User: The target is acylphosphatase from Gloeobacter violaceus.

Target sequence: MATAVRAHVWVGGKVQGVYFRAATREAAQRQGVAGWVRNLPDGRVEAVFEGPPAAVQRLIDWCRQGPPAAVVEQLRVAYELPEGLTHFEVLRS

Starting minibinder: DPRVLLELIIKKQKDKNGKEVWQIIRARFFTKDADFLYLVNDNTGNPNIKKQLKKEIEKHLAQ

Predicted structure:
């Protein structure tokens, strides 16, 4: 129950230029989830979520929709060993 | 990658009624002894591999 999980997520579709990164940070902060989010040169958004399993799953589910202007078509999700992250950041590409 | 335990690719696709649904199109998971890769065109002639993949995904996604 207190065990953290780490999900590494790549979001594809119309996901850049639609405030995806800022919205992801807001969603992660509401859930108490650590990690980061950035734009990739190939047009995807890349994020890491680290925290309680249920909270991380809710963020992955949120990523299927994204902010209102986004059109999400694809997710790649890799579950990895936690790294002990403590806060959520928006990173530069 | 020794840090990766399970990898999924899911896509938004339309079902037979035209409704958008999310479908797993690829699953790959890594164990201590082996790694497994299933594609959309998995090995349907081996039901044990298919059953093992489902079991591992459910185990990982259940808390």
């Amino acid at each position: 129950m207190a065990t953290a999980v780490r999900a590494h997520v790549w979001v594809g579709g119309k996901v850049q230029g639609v405030y995806f990164r800022a919205a992801t940070r807001e969603a992660a902060q509401r859930q108490g989830v650590a990690g980061w989010v950035r734009n990739l040169p190939d047009g995807r958004v890349e994020a890491v979520f680290e925290g309680p399993p249920a909270a991380v799953q809710r963020l992955i589910d949120w990523c299927r929709q994204g902010p209102p202007a986004a059109v999400v078509e694809q997710l790649r999700v890799a579950y990895e060993l936690p790294e002990g992250l403590t806060h959520f950041e928006v990173l530069r590409s | 990658d020794p840090r990766v335990l399970l990898e999924l690719i899911i896509k938004k696709q339309k079902d037979k009624n035209g409704k958008e649904v999310w479908q797993i199109i690829r699953a790959r998971f890594f164990t201590k002894d082996a790694d497994f890769l299933y594609l959309v065109n998995d090995n349907t002639g081996n039901p044990n591999i298919k059953k093992q993949l489902k079991k591992e995904i459910e185990k990982h996604l259940a808390q």

Model: Every structure and effect on binding here is a computed prediction, not a measurement.

User: What does methionine in place of the binder's Ile10 do?

Model: It is predicted to make no real difference. In this candidate, Met10 on the first strand forms a backbone hydrogen bond with target Leu75 and rests against Leu75 and Val77. The starting design has no reliable placement to compare with, and it remains the template.

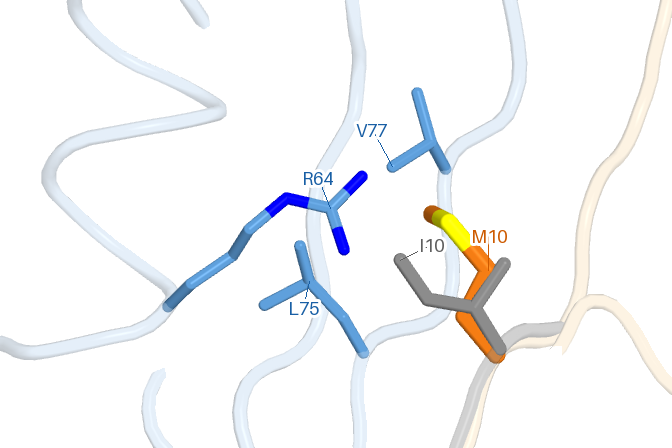
Methionine (orange) replaces Ile10 (gray) near target Arg64, Leu75 and Val77 (blue). The close-ups each come from a single predicted structure, whose polar contacts are dashed; some don't hold up in repeat predictions, and the text doesn't count them.

User: And serine in place of Asn41, with phenylalanine in place of His60?

Model: Together they are predicted to stabilize the complex, and this candidate becomes the template. Neither Ser41 in the binder's first helix nor Phe60 in its second keeps a lasting contact with the target. They may help the binder's own fold, but neither edit can be credited alone.

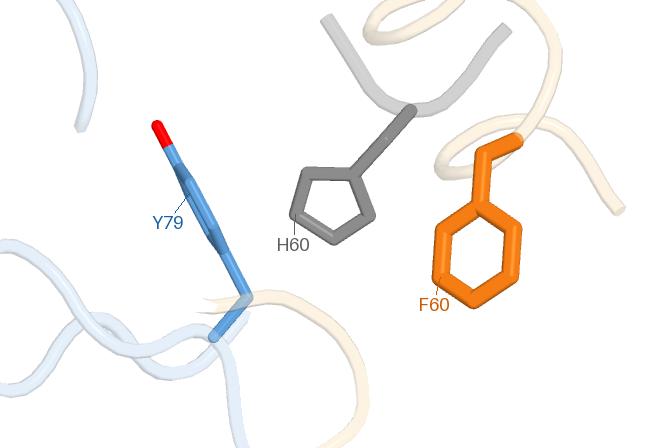
Phenylalanine replaces His60, shown with target Tyr79.

User: What about leucine in place of Ala62?

Model: The edit is predicted to be harmless, without benefit, so the template stays. Neither residue at this second-helix position holds on to the target.

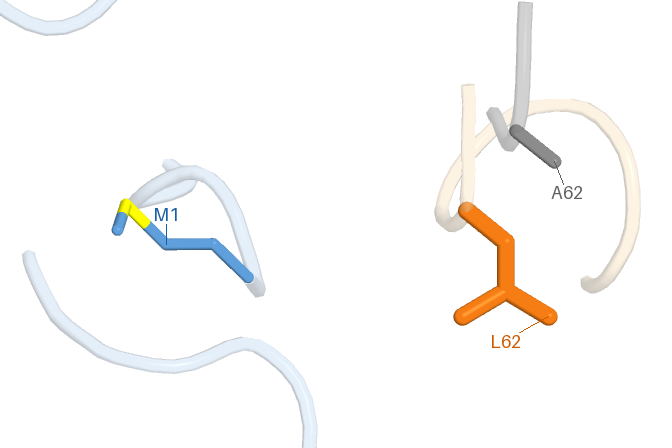
Leucine replaces Ala62, shown with target Met1.

User: How does phenylalanine in place of Val4 fare?

Model: It is predicted to be harmful. Val4, in the binder's opening loop, only grazes target Ala78, Tyr79 and Glu80, yet with phenylalanine the binder can no longer be placed reliably. The aromatic ring may be hard to accommodate there.

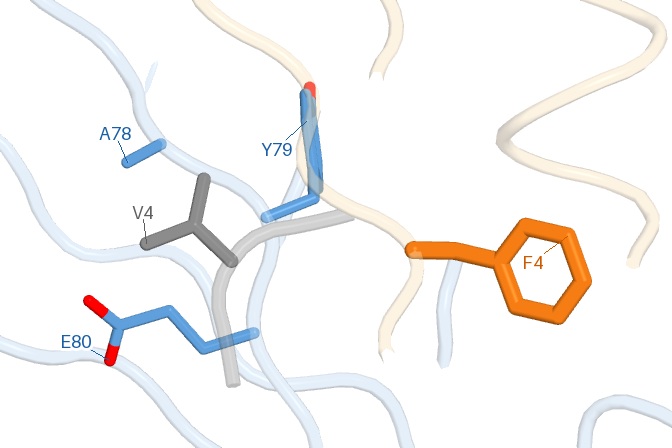
Phenylalanine replaces Val4, overlaid on the template's pose beside target Ala78, Tyr79 and Glu80.

User: Isoleucine in place of Val4, and valine in place of Ile10?

Model: This pair is predicted to destabilize the complex. The template's light touch at Val4 and its backbone bond from Ile10 to target Leu75 give way to an uncertain arrangement. Both edits are chemically mild, and the contacts do not explain the loss.

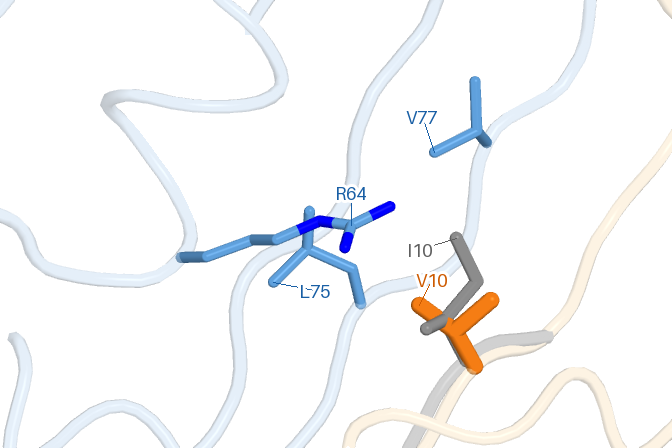
Valine replaces Ile10 near target Arg64, Leu75 and Val77.

User: What happens with arginine in place of Leu8 and glycine in place of Arg26?

Model: They are predicted to be very harmful. Binder Leu8 pairs its backbone with target Val77, while Arg26, on the binder's second strand, has no persistent target contact. The candidate has no dependable binding mode. A charge in a hydrophobic spot or a flexible glycine within a strand could be responsible.

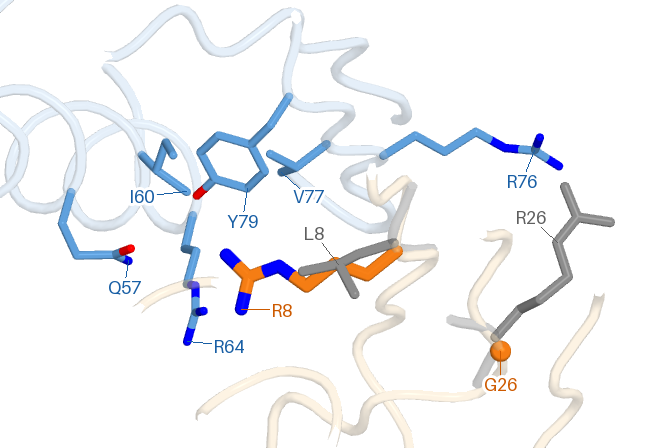
Arginine replaces Leu8 and glycine replaces Arg26, with target residues including Arg76, Val77 and Tyr79.

User: And serine in place of Ala62?

Model: The predicted effect is neutral, and alanine stays. Like alanine and leucine, serine makes no regular target contact here, which suggests a tolerant position.

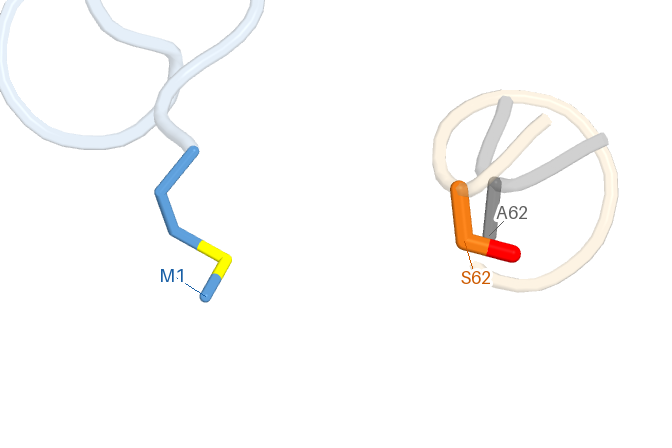
Serine replaces Ala62, shown with target Met1.

User: What of glutamine in place of Pro2, with glycine in place of Glu7?

Model: These are predicted to destabilize the complex severely. Binder Pro2 just brushes target Leu81, and Glu7 forms a salt bridge with target Arg76. After the edits, the binder's position is unresolved. Glycine removes the charge and may loosen the first strand, though losing the loop's rigid proline could also matter.

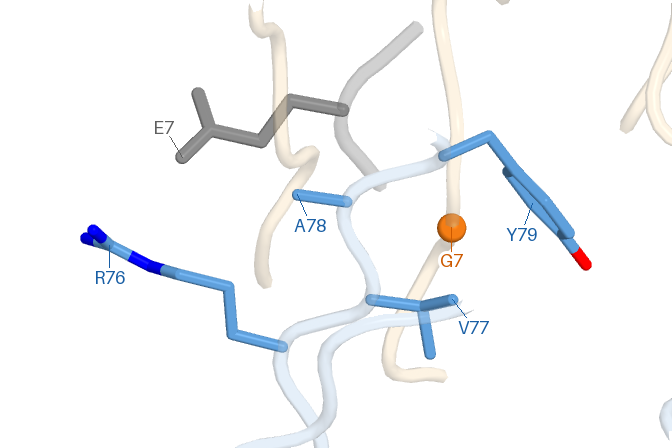
Glycine replaces Glu7, overlaid on the template's pose beside target Arg76, Val77, Ala78 and Tyr79.

User: What does proline in place of Ala34 do?

Model: It is predicted to stabilize the complex greatly, and it joins Ser41 and Phe60 in the template. Neither alanine nor proline stays in contact with the target. Further along the same first helix, however, Phe36 now lies against target Tyr79 and Leu39 against target Pro53. Binder Leu61 leaves Tyr79, and binder Asp1 comes near the similarly charged target Glu80. Proline plausibly stiffens the start of the helix and seats it better.

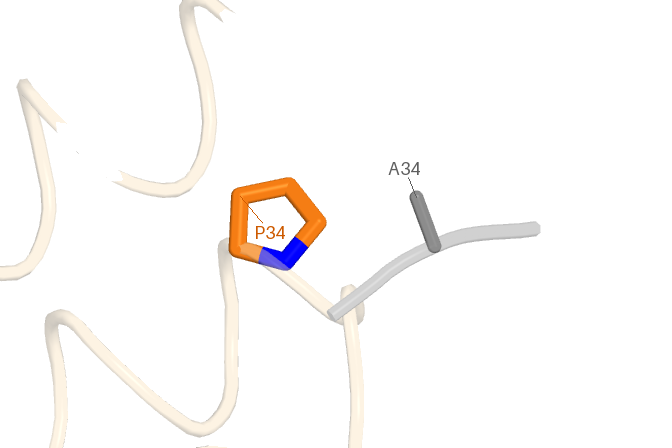
Proline replaces Ala34, with the old binder overlaid on the new pose and no target residue near enough to draw.

User: Tyrosine in place of Arg3, and phenylalanine in place of Leu5?

Model: The pair is predicted to be harmless, but it is not kept. Tyrosine gives up a salt bridge with target Glu83 while removing a positive charge near target Arg6, and binder Asp1 no longer sits by target Glu80. These changes may cancel. Position 3 keeps its backbone pairing with target Leu81. Phe5, like leucine, pairs with target Tyr79 and leans on Glu80 and Leu81.

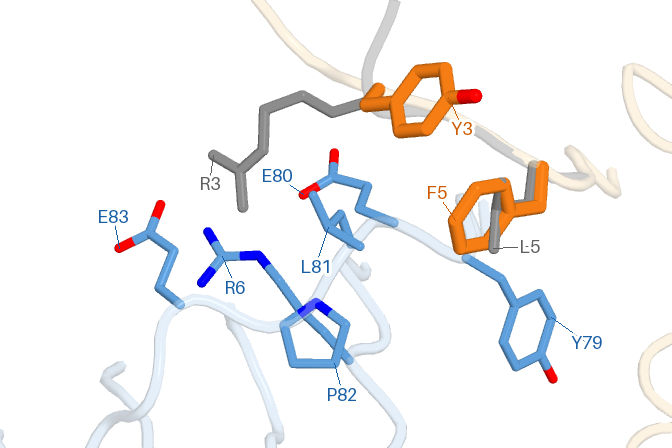
Tyrosine replaces Arg3 and phenylalanine replaces Leu5, beside target Arg6 and Tyr79 through Glu83.

User: How about threonine in place of Ile10 and leucine in place of Lys12?

Model: The combination is predicted to be highly harmful. In the template, these first-strand residues pair with the backbone of target Leu75 and Glu73, and Lys12 also hydrogen-bonds to the backbone of target Val72. The candidate finds no convincing placement. Leucine's side chain cannot donate a hydrogen bond and threonine is less hydrophobic than isoleucine, so either might unsettle the strand.

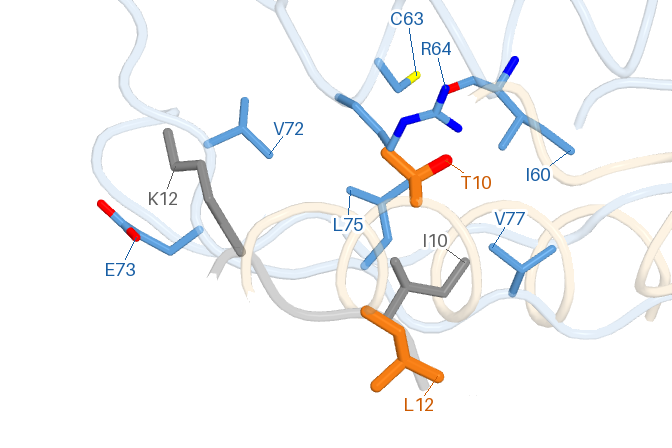
Threonine replaces Ile10 and leucine replaces Lys12, overlaid on the template's pose near target Val72, Glu73 and Leu75.

User: And proline in place of Leu8?

Model: It is predicted to destabilize the complex strongly. A backbone bond with target Val77 survives, proline adds contact with target Val77 and Tyr79, and binder Val4 and Glu7 now meet target Ala78. The contacts therefore do not explain the result. Proline lacks a backbone amide hydrogen and suits strands poorly, so it probably strains the pairing.

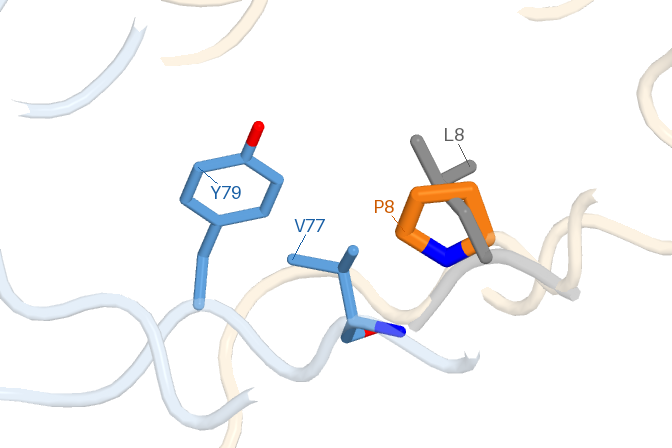
Proline replaces Leu8 beside target Val77 and Tyr79.

User: What about leucine in place of Ser41, with aspartate in place of Asn46?

Model: They are predicted to leave stability about the same, so the template holds. Position 41 still has no consistent target contact. In the binder's loop, Asp46 keeps asparagine's contact with target Arg64 and adds a salt bridge, while Thr44 loses touch with target Gln57.

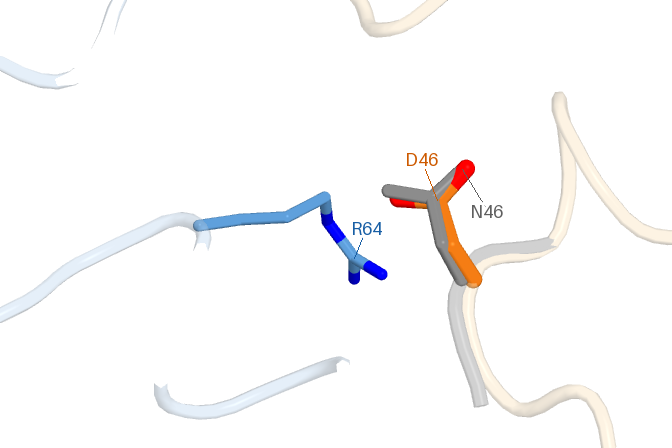
Aspartate replaces Asn46 beside target Arg64.

User: And aspartate in place of Asn46 alone?

Model: This too is predicted to be harmless, and it is not adopted. Asp46 lies against target Arg64, this time without a salt bridge. Binder Lys11, Asn43 and Ile49 lose contacts with target Gln74, Pro53 and Arg64, respectively. An opposite charge here seems to offer little.

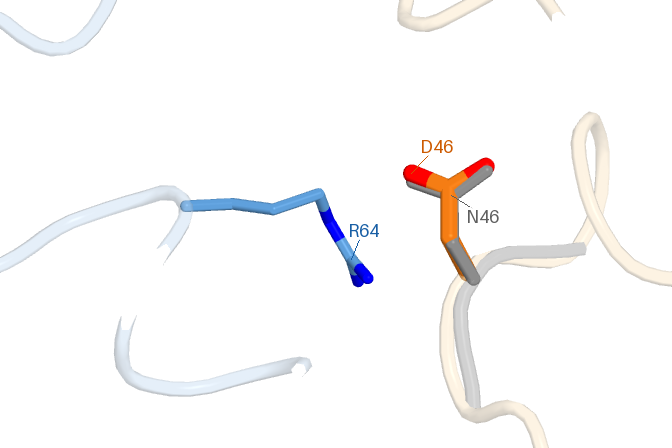
Aspartate alone replaces Asn46, shown with target Arg64.

User: Tyrosine in place of Lys12, and tyrosine in place of Trp22?

Model: These edits are predicted to be severely harmful. Trp22, on the binder's second strand, spans target Arg64 and Val72 through Leu75, while Lys12 bonds to target Val72 and Glu73. With both replaced, no trustworthy arrangement emerges. The smaller ring may cover that patch poorly, but both candidates lacking Lys12 fare badly, so the blame cannot be assigned.

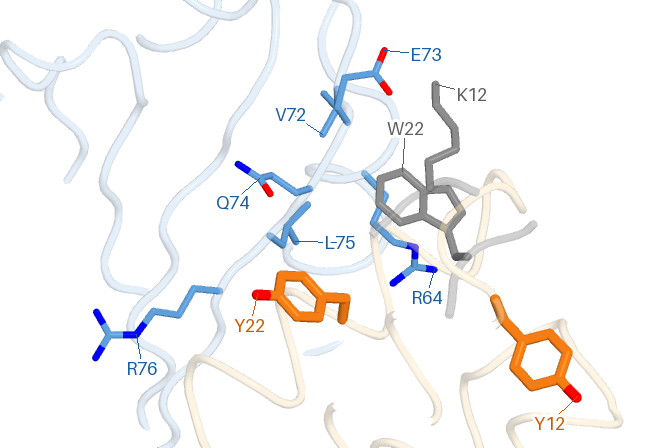
Tyrosines replace Lys12 and Trp22, overlaid on the template's pose beside target Arg64 and Val72 through Arg76.

User: What do alanine in place of Val4 and arginine in place of Lys11 do?

Model: Their predicted effect is neutral, leaving the template as it is. Alanine skims the same target residues as valine. On the first strand, arginine hydrogen-bonds to target Gln74, where lysine simply rests against it. Binder Arg3 gains contact with target Glu80 but loses its backbone pairing with target Leu81, perhaps an even trade.

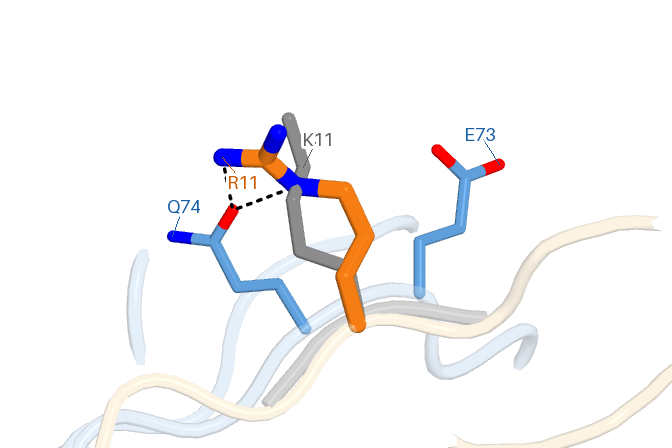
Arginine replaces Lys11 near target Glu73 and Gln74.

User: And leucine in place of Val4, with glutamine in place of Ile9?

Model: They are predicted to be harmless but no help, and are not carried forward. Leu4 sits more firmly on target Ala78. On the first strand, Ile9 grazes target Leu75 and Arg76, and glutamine only Leu75. Binder Leu5 gains packing against target Tyr79, possibly offset by Arg3 losing its salt bridge to target Glu83 and Lys11 its contact with target Gln74.

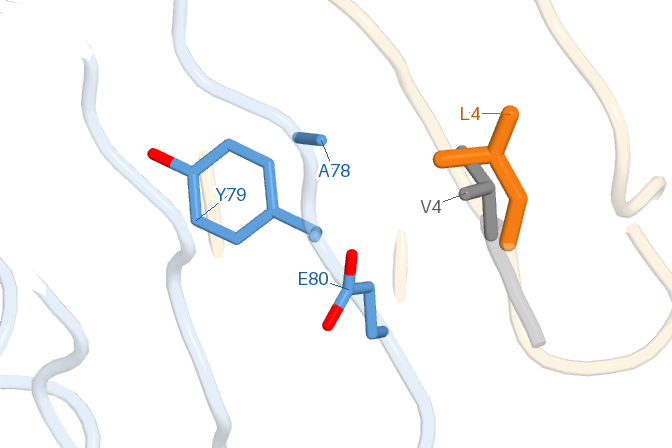
Leucine replaces Val4 beside target Ala78, Tyr79 and Glu80.

User: Which design comes out best?

Model: The template carrying Pro34, Ser41 and Phe60 does. It is predicted to form a far more stable complex than the starting design, with a confidently modelled interface.

Final sequence: DPRVLLELIIKKQKDKNGKEVWQIIRARFFTKDPDFLYLVSDNTGNPNIKKQLKKEIEKFLAQ

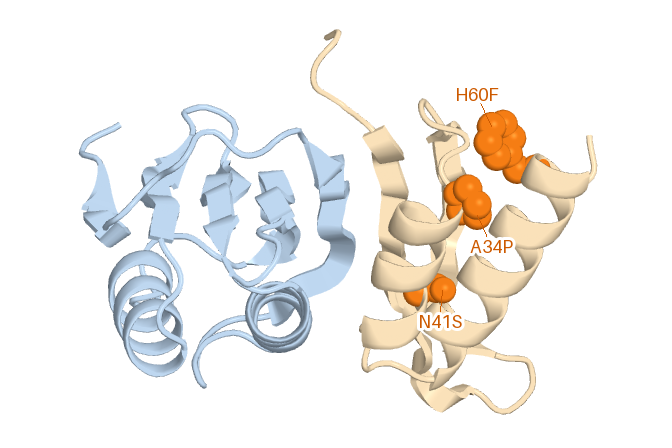
The final complex shows the target in pale blue and the binder in pale orange, with side chains changed from the start as orange spheres.

User: What does this target want from a binder?

Model: The predictions favor a strand that pairs along the target's Glu73 to Leu81 stretch, through the backbone of binder positions 3, 5, 6, 8, 10 and 12. The favored design has hydrophobic side chains at 5, 6, 8 and 10, an acid at 7 facing target Arg76, and lysine at 12 reaching target Val72. A broad aromatic at 22 covers the patch by target Arg64.

The binder's first helix adds hydrophobic Phe36 and Val40 against target Tyr79, and Leu39 against target Pro53. Binder residues 43 to 46, polar or small, run past target Gln57, Asp61 and Arg64. The predicted gains come from edits outside the interface, notably proline at 34, which probably support this arrangement indirectly.

The predictions disfavor proline at binder position 8 and phenylalanine at 4. Paired edits also caution, less certainly, against glycine in the strands, arginine at 8, valine or threonine at 10, and replacing Lys12 or Trp22. Position 62 appears forgiving, and an extra salt bridge or hydrogen bond does not necessarily improve predicted binding.